User: The target is the flagellar protein FlgN from Paenibacillus: MPLERLMDVLEHLREAHEQLIALGTQKKEALISNKVEQLIQVMNQESKMSRHIEQLDEQRLQAAYEFLQERGIKSKLNLNITELSRLVFDVEDKQRLLQIQKNLADTLGELKKLNELNQQLIKQALSYIDFSIESMSYYAESEAVYQRPADKSTSAVRAGLFDTRA
The starting design is a 69-residue minibinder: DDEEEDDDEFLERVAEEIEEMEEEGEGEFAAELEALYRLVKRADGPAQRRIARFMIAEVMYLYRMSRIL

Backbone model:
Amino acid sequence: MPLERLMDVLEHLREAHEQLIALGTQKKEALISNKVEQLIQVMNQESKMSRHIEQLDEQRLQAAYEFLQERGIKSKLNLNITELSRLVFDVEDKQRLLQIQKNLADTLGELKKLNELNQQLIKQALSYIDFSIESMSYYAESEAVYQRPADKSTSAVRAGLFDTRA
Amino acid sequence: DDEEEDDDEFLERVAEEIEEMEEEGEGEFAAELEALYRLVKRADGPAQRRIARFMIAEVMYLYRMSRIL
């Protein structure tokens, strides 16, 4: 039954996204602890989960096409769940599909919020690193002035900022 | 392949996605991608670059998933 397969795949998609939320929480902790190696390991696991989700999404698309074919519809367009639900006439099936959709939407919204937080944490950490590099550049530039910067010879860091290097 | 001399090619695809998102009224996703686009360009070292590219992929993925609802 294509509709049953569609609904089953959508539930598996939600479950896979719940796993991404768990990984995102671990990512947050790695970012707070400033453990880059741990961060990379979590992100590798996220990549593996993303490939699994791509397979589930292909199964979703195939089940949707078979559902439409069963109803004599030869659409090549990707119908979203809302649009598919309008072709489900059994009340219990329709209510189940819409509940699955709501649960998936809630999970995706939660994941999106977590991703936004982690993104800010990464930007903050990288800004701190960049600030440290700029502080070293400022200090090196000050030394060059005190030494009468004969030739901008220590402008290796400056090459990234000014394009001039002696 | 997804991390080396393909950076320019990768960023071109990201720029195309940003334009598409803006045309679709998805300004929130587009703004996230623009910030990450700049992060890739100023990343210093392979670890920072890989992190930024991976985060771009995650945002594009969330956008795609949101469209199936």
Where does it sit?

Model: Mainly its third helix lies against target helices bearing nonpolar residues such as M43, L108 and I122 and charged ones such as K27 and K112. Its last residues lie near target I81 and T82. All structures and binding verdicts here are predicted from modelled interfaces, not measured.

User: The first binder mutant is E32Q+E58D. E32 rests on target E116, a like charge, and E58 forms a salt bridge with target K27 near E46. What happens?

Model: It is predicted to bind more weakly than the start, which remains the running best. The binder shifts, Q32 hydrogen-bonds to target Q119, and D58 keeps the bridge. Shorter aspartate may constrain the fit, but the swaps aren't separated.

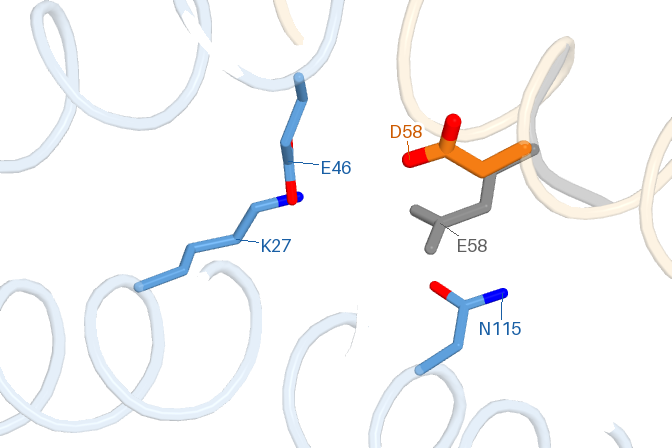
E58D near target K27 and E46, with the old side chain gray, the new one orange and target residues blue. In every panel, a dashed line is a polar contact in that particular model; the discussion ignores those that don't recur across predictions.

User: What about M55Q+E58D? M55 packs against target Q119 and I122, and E58 pairs with K27.

Model: Computed binding goes down. Q55 keeps those neighbors, but D58 trades target K27 for R158. Both aspartate mutants lose, hinting that glutamate's reach matters, though polar glutamine may also suit I122 poorly.

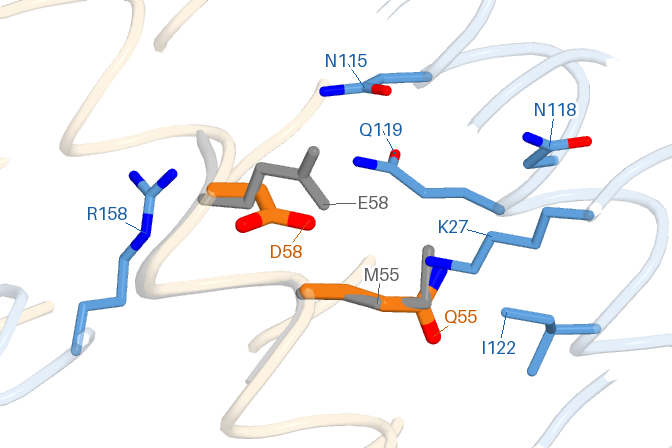
M55Q+E58D with target K27, Q119, I122 and R158.

User: And L39M+L62V? L39, in helix 2, has no steady contact, while L62, in helix 3, lies against target L111, K112 and N115.

Model: This mutant is predicted to bind more tightly and becomes the running best. M39 reaches target K123 and L126, and V62 sits on L108 and K112. Flexible methionine may extend the interface while smaller valine lets the helix resettle. Either could outweigh the backbone hydrogen bonds lost at binder L69.

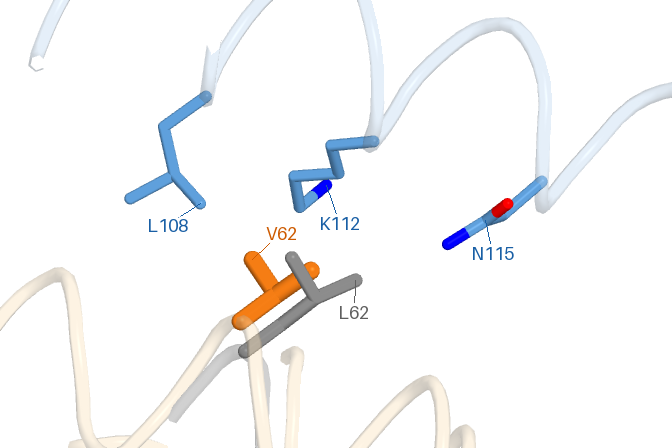
L62V with target L108, K112 and N115.

User: How does G45N+S66M fare? G45 is in a loop with no steady contact, and S66 grazes target L108.

Model: It comes out behind in the prediction. N45 finds no partner. M66 packs against target L108 and K112, but binder M39 loses target L126 and F54 loses E46. Added bulk at one end may unseat the other.

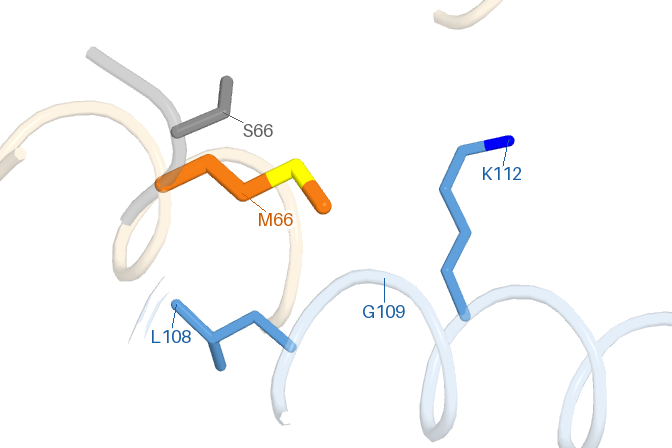
S66M with target L108, G109 and K112.

User: Take R13K+I51E. R13, in helix 1, hydrogen-bonds to target T164's backbone and touches R165. I51 packs against target I122 and I133.

Model: The pair is expected to hurt. K13 loses its contacts, and E51 lies against target M43 and L126. A charge among nonpolar side chains is probably costly, though losing the arginine may contribute.

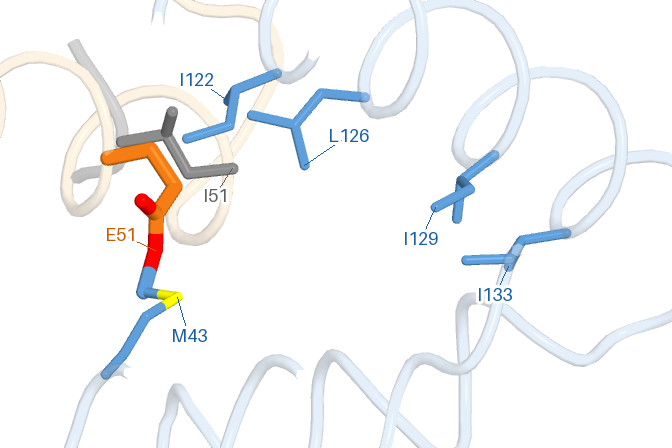
I51E with target M43, I122, L126 and I133.

User: What of E58Y+I68Q? E58 pairs with target K27, touches N115 and hydrogen-bonds to Q119. I68 rests on target R60 and bonds to I81 through its backbone.

Model: Computed binding drops sharply, and no reliable pose emerges, so new contacts can't be read. Tyrosine cannot form the salt bridge and glutamine is less suited to nonpolar packing, so either may be responsible.

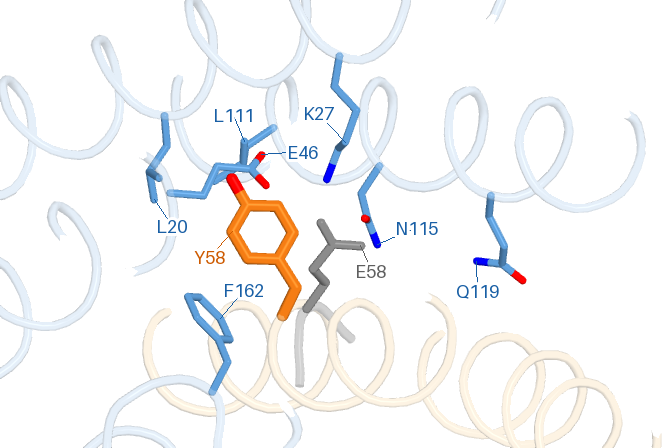
E58Y with target K27, E46, N115 and Q119.

User: And Y61F+R67K? Y61 hydrogen-bonds to target H17 and packs against H17 and I53, while R67 just brushes N80.

Model: Predicted binding is about the same, so the running best stays. F61 moves to target S50 and E54, and K67 still brushes N80. The hydrogen bond seems dispensable, perhaps because binder M65 picks up target L13 and H17.

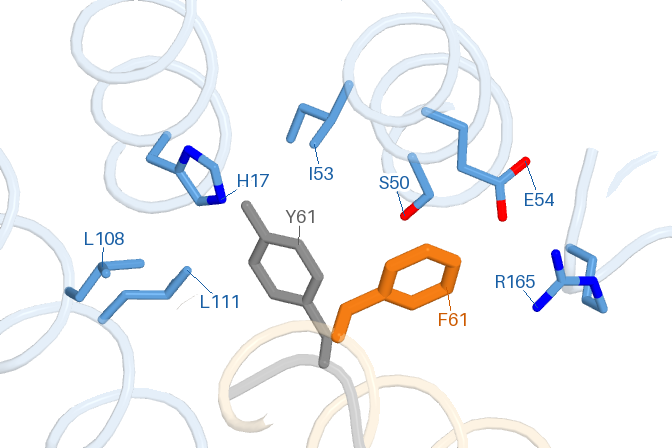
Y61F with target H17, S50, I53 and E54.

User: In D2M+R64T, neither old residue has a steady contact in the running best. Does it matter?

Model: The prediction hardly moves. M2 grazes target R148 and P149, and T64 has no partner. Both positions seem peripheral here, and a new bridge from binder E17 to target R158 brings no net gain.

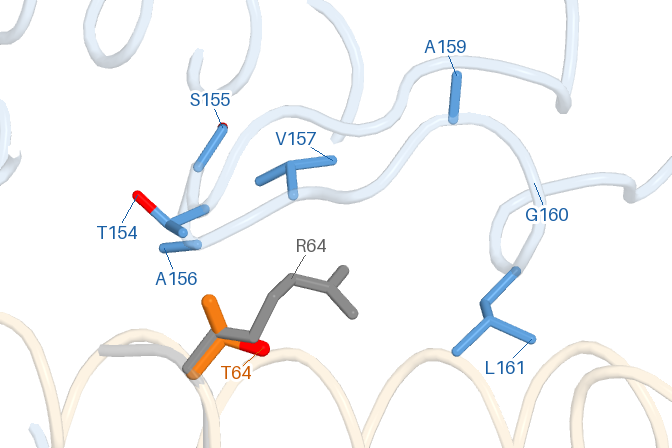
R64T with target T154, V157 and L161.

User: What about E28L+R50S? E28 only skims target K112, and R50 holds nothing steadily.

Model: They come out level in the prediction. L28 has no contact, while S50 hydrogen-bonds to target G160's backbone. That gain may be small, or offset by binder I51 losing target I133.

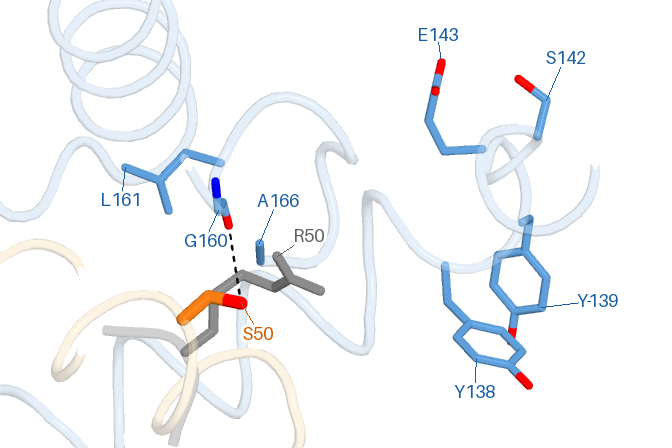
R50S with target Y139, G160 and L161.

User: Consider A35E+Y61H. A35, in helix 2, has no steady contact, and Y61 sits on target H17 and I53, hydrogen-bonding to H17.

Model: Computed binding goes up, making this the running best. E35 forms a salt bridge with target K123, and H61 keeps the H17 bond and I53 contact with a smaller ring. As the binder shifts, its E32 pairs with target K112. Better charge matching plausibly helps, though neither swap is tested alone.

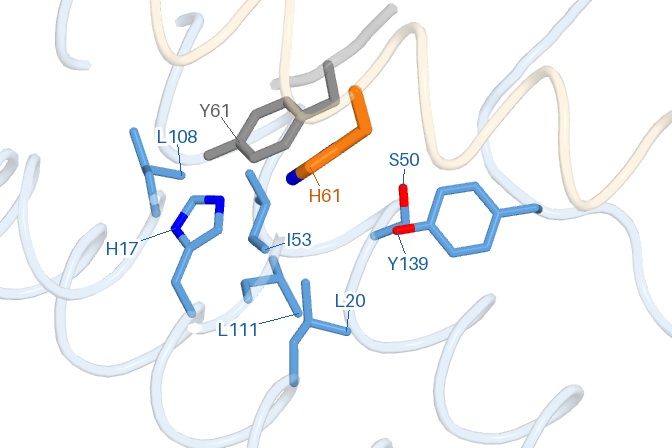
Y61H with target H17, S50 and I53.

User: How about A47I+V59I? Both are in helix 3, where A47 now lacks a steady contact and V59 grazes target Q119.

Model: The mutant is predicted to bind more weakly. The pose moves, yet I47 finds no partner and I59 still only grazes Q119. The contacts don't explain the loss.

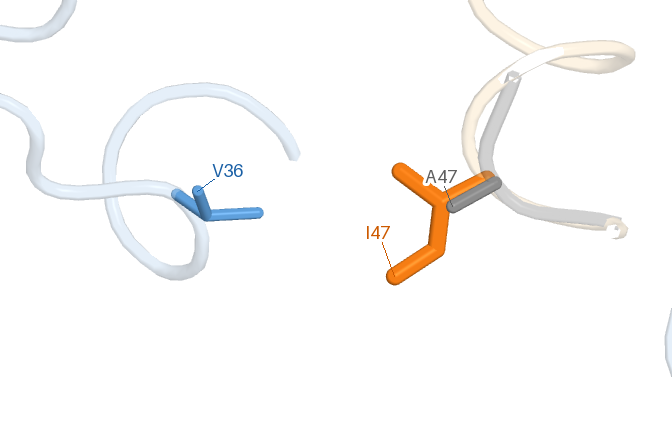
A47I with target V36.

User: And D44K+G45N, two loop residues without steady contacts?

Model: Computed binding is essentially unchanged, so neither is kept. K44 pairs with target D130 and N45 stays free, while binder M39 loses target L126. Gain and loss may cancel.

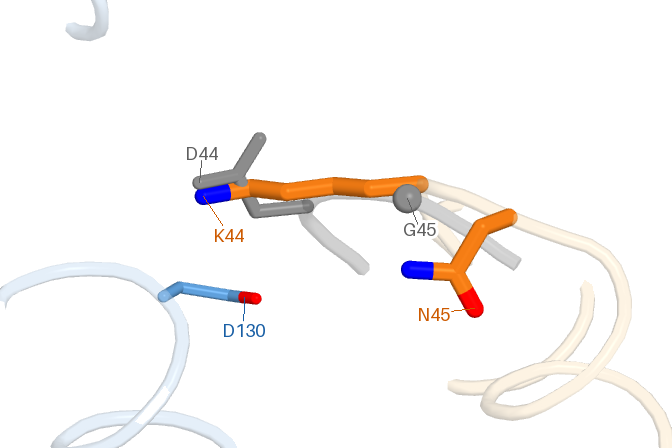
D44K+G45N with target D130.

User: What does Q48F+A57I do? Q48 lies against target L126, and binder A57 has no steady contact.

Model: It is expected to hurt. F48 touches the same leucine, I57 gains nothing, and binder E32 loses its bridge to target K112. The added bulk seemingly earns too little to cover that loss.

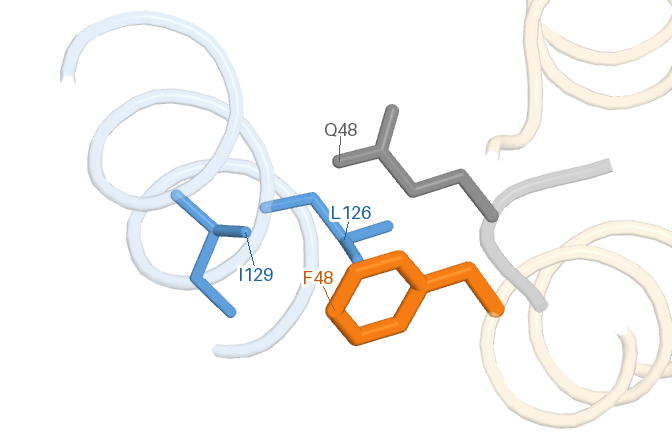
Q48F with target L126 and I129.

User: Then E4R+F10A? Both are in helix 1, with no steady hold on the target.

Model: This one falls behind in the prediction. Neither new residue makes contact, so the interface offers no explanation. Removing phenylalanine might loosen the binder's own fold.

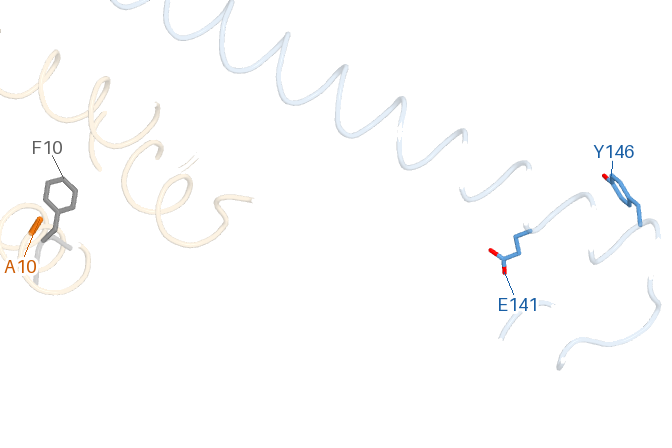
F10A with target E141 and Y146.

User: What about L36M+L69F? L36 brushes target Q119 and K123. L69, the last residue, packs against target L104 and A105, and its backbone bonds to I81, T82 and Q101.

Model: Computed binding goes down. M36 rests on target Q119, and F69 adds packing against I81, Q101 and L108. However, F69 lacks the backbone bond to I81, and binder M55 loses its backbone bond to target Q119. Larger side chains may displace the helix.

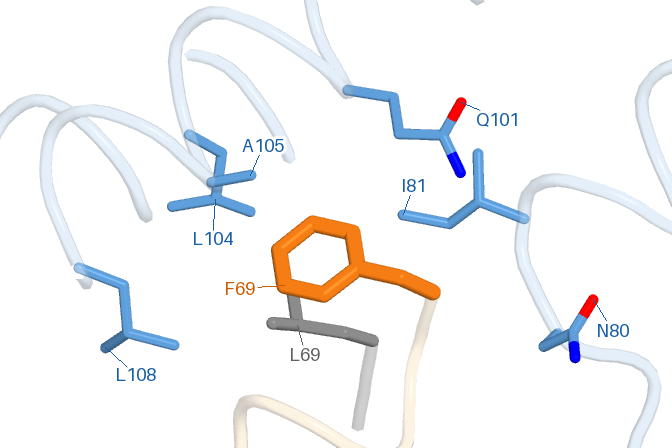
L69F with target I81, Q101, L104, A105 and L108.

User: And E4K+L36T? E4 has no steady partner, and L36 lightly touches target Q119 and K123.

Model: It is predicted to bind far more weakly. K4 stays free and T36 still skims Q119, which hardly accounts for such a drop. Threonine, a poorer helix former, may disturb helix 2, or reversing the charge at position 4 may matter.

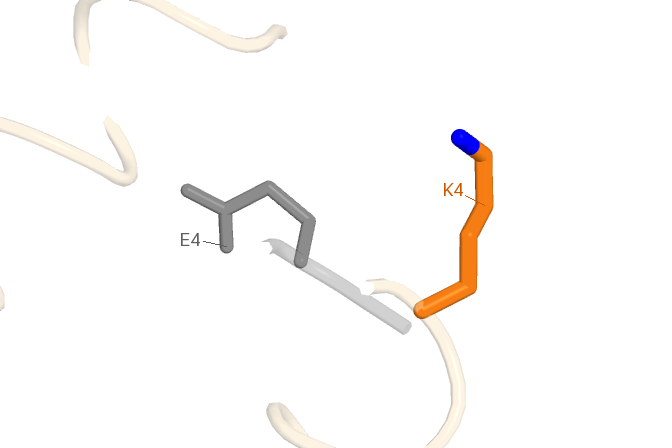
E4K, with no target residue near enough to draw.

User: How does E32I+R64Q compare? E32 pairs with target K112 near E116, and R64 has no steady contact.

Model: The prediction puts it behind. I32 rests on target E116 without the bridge, Q64 stays free, and binder M55 and E58 lose their bonds to target Q119. Since the earlier mutant carrying R64T was neutral, losing the glutamate is the likelier cause.

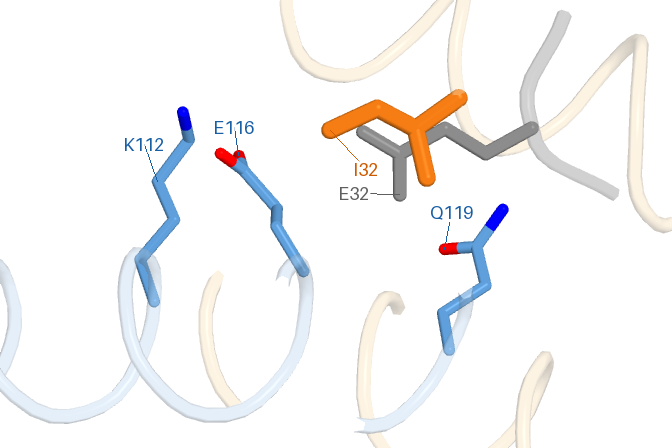
E32I with target K112, E116 and Q119.

User: Which design is best overall?

Model: The one carrying A35E+L39M+Y61H+L62V, predicted to bind far more tightly than the start, with a confidently modelled interface: DDEEEDDDEFLERVAEEIEEMEEEGEGEFAAELEELYRMVKRADGPAQRRIARFMIAEVMHVYRMSRIL

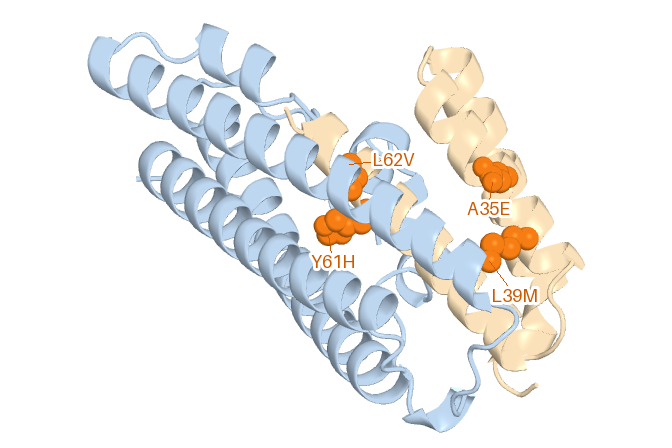
The final complex, with the target pale blue, the binder pale orange and side chains that differ from the start as orange spheres.

User: So what does this target want from a binder?

Model: The predictions favor a largely nonpolar face on helix 3. Binder I51 and M55 cover target I122, F54 meets M43, V62 sits by L111 and K112, and M65 reaches L108. Binder M39 and Q48 extend the cover to target L126. At the far end, binder I68 and L69 add packing and backbone hydrogen bonds around target I81 and T82.

They also favor glutamates facing the target's lysines: binder E58 for K27, E28 and E32 for K112, and E35 for K123. At binder position 61, histidine fits beside target H17 and I53, though that hydrogen bond seems optional.

Mutants fare worse in the predictions when they replace E58 or E32, put polar side chains at 51, 55 or 68, or add bulk at 48, 66 or 69. Changes at binder 4 and 36 also accompany losses despite little contact. Because every swap comes paired, these warnings are inferences, but extra contacts alone are not enough to improve predicted binding.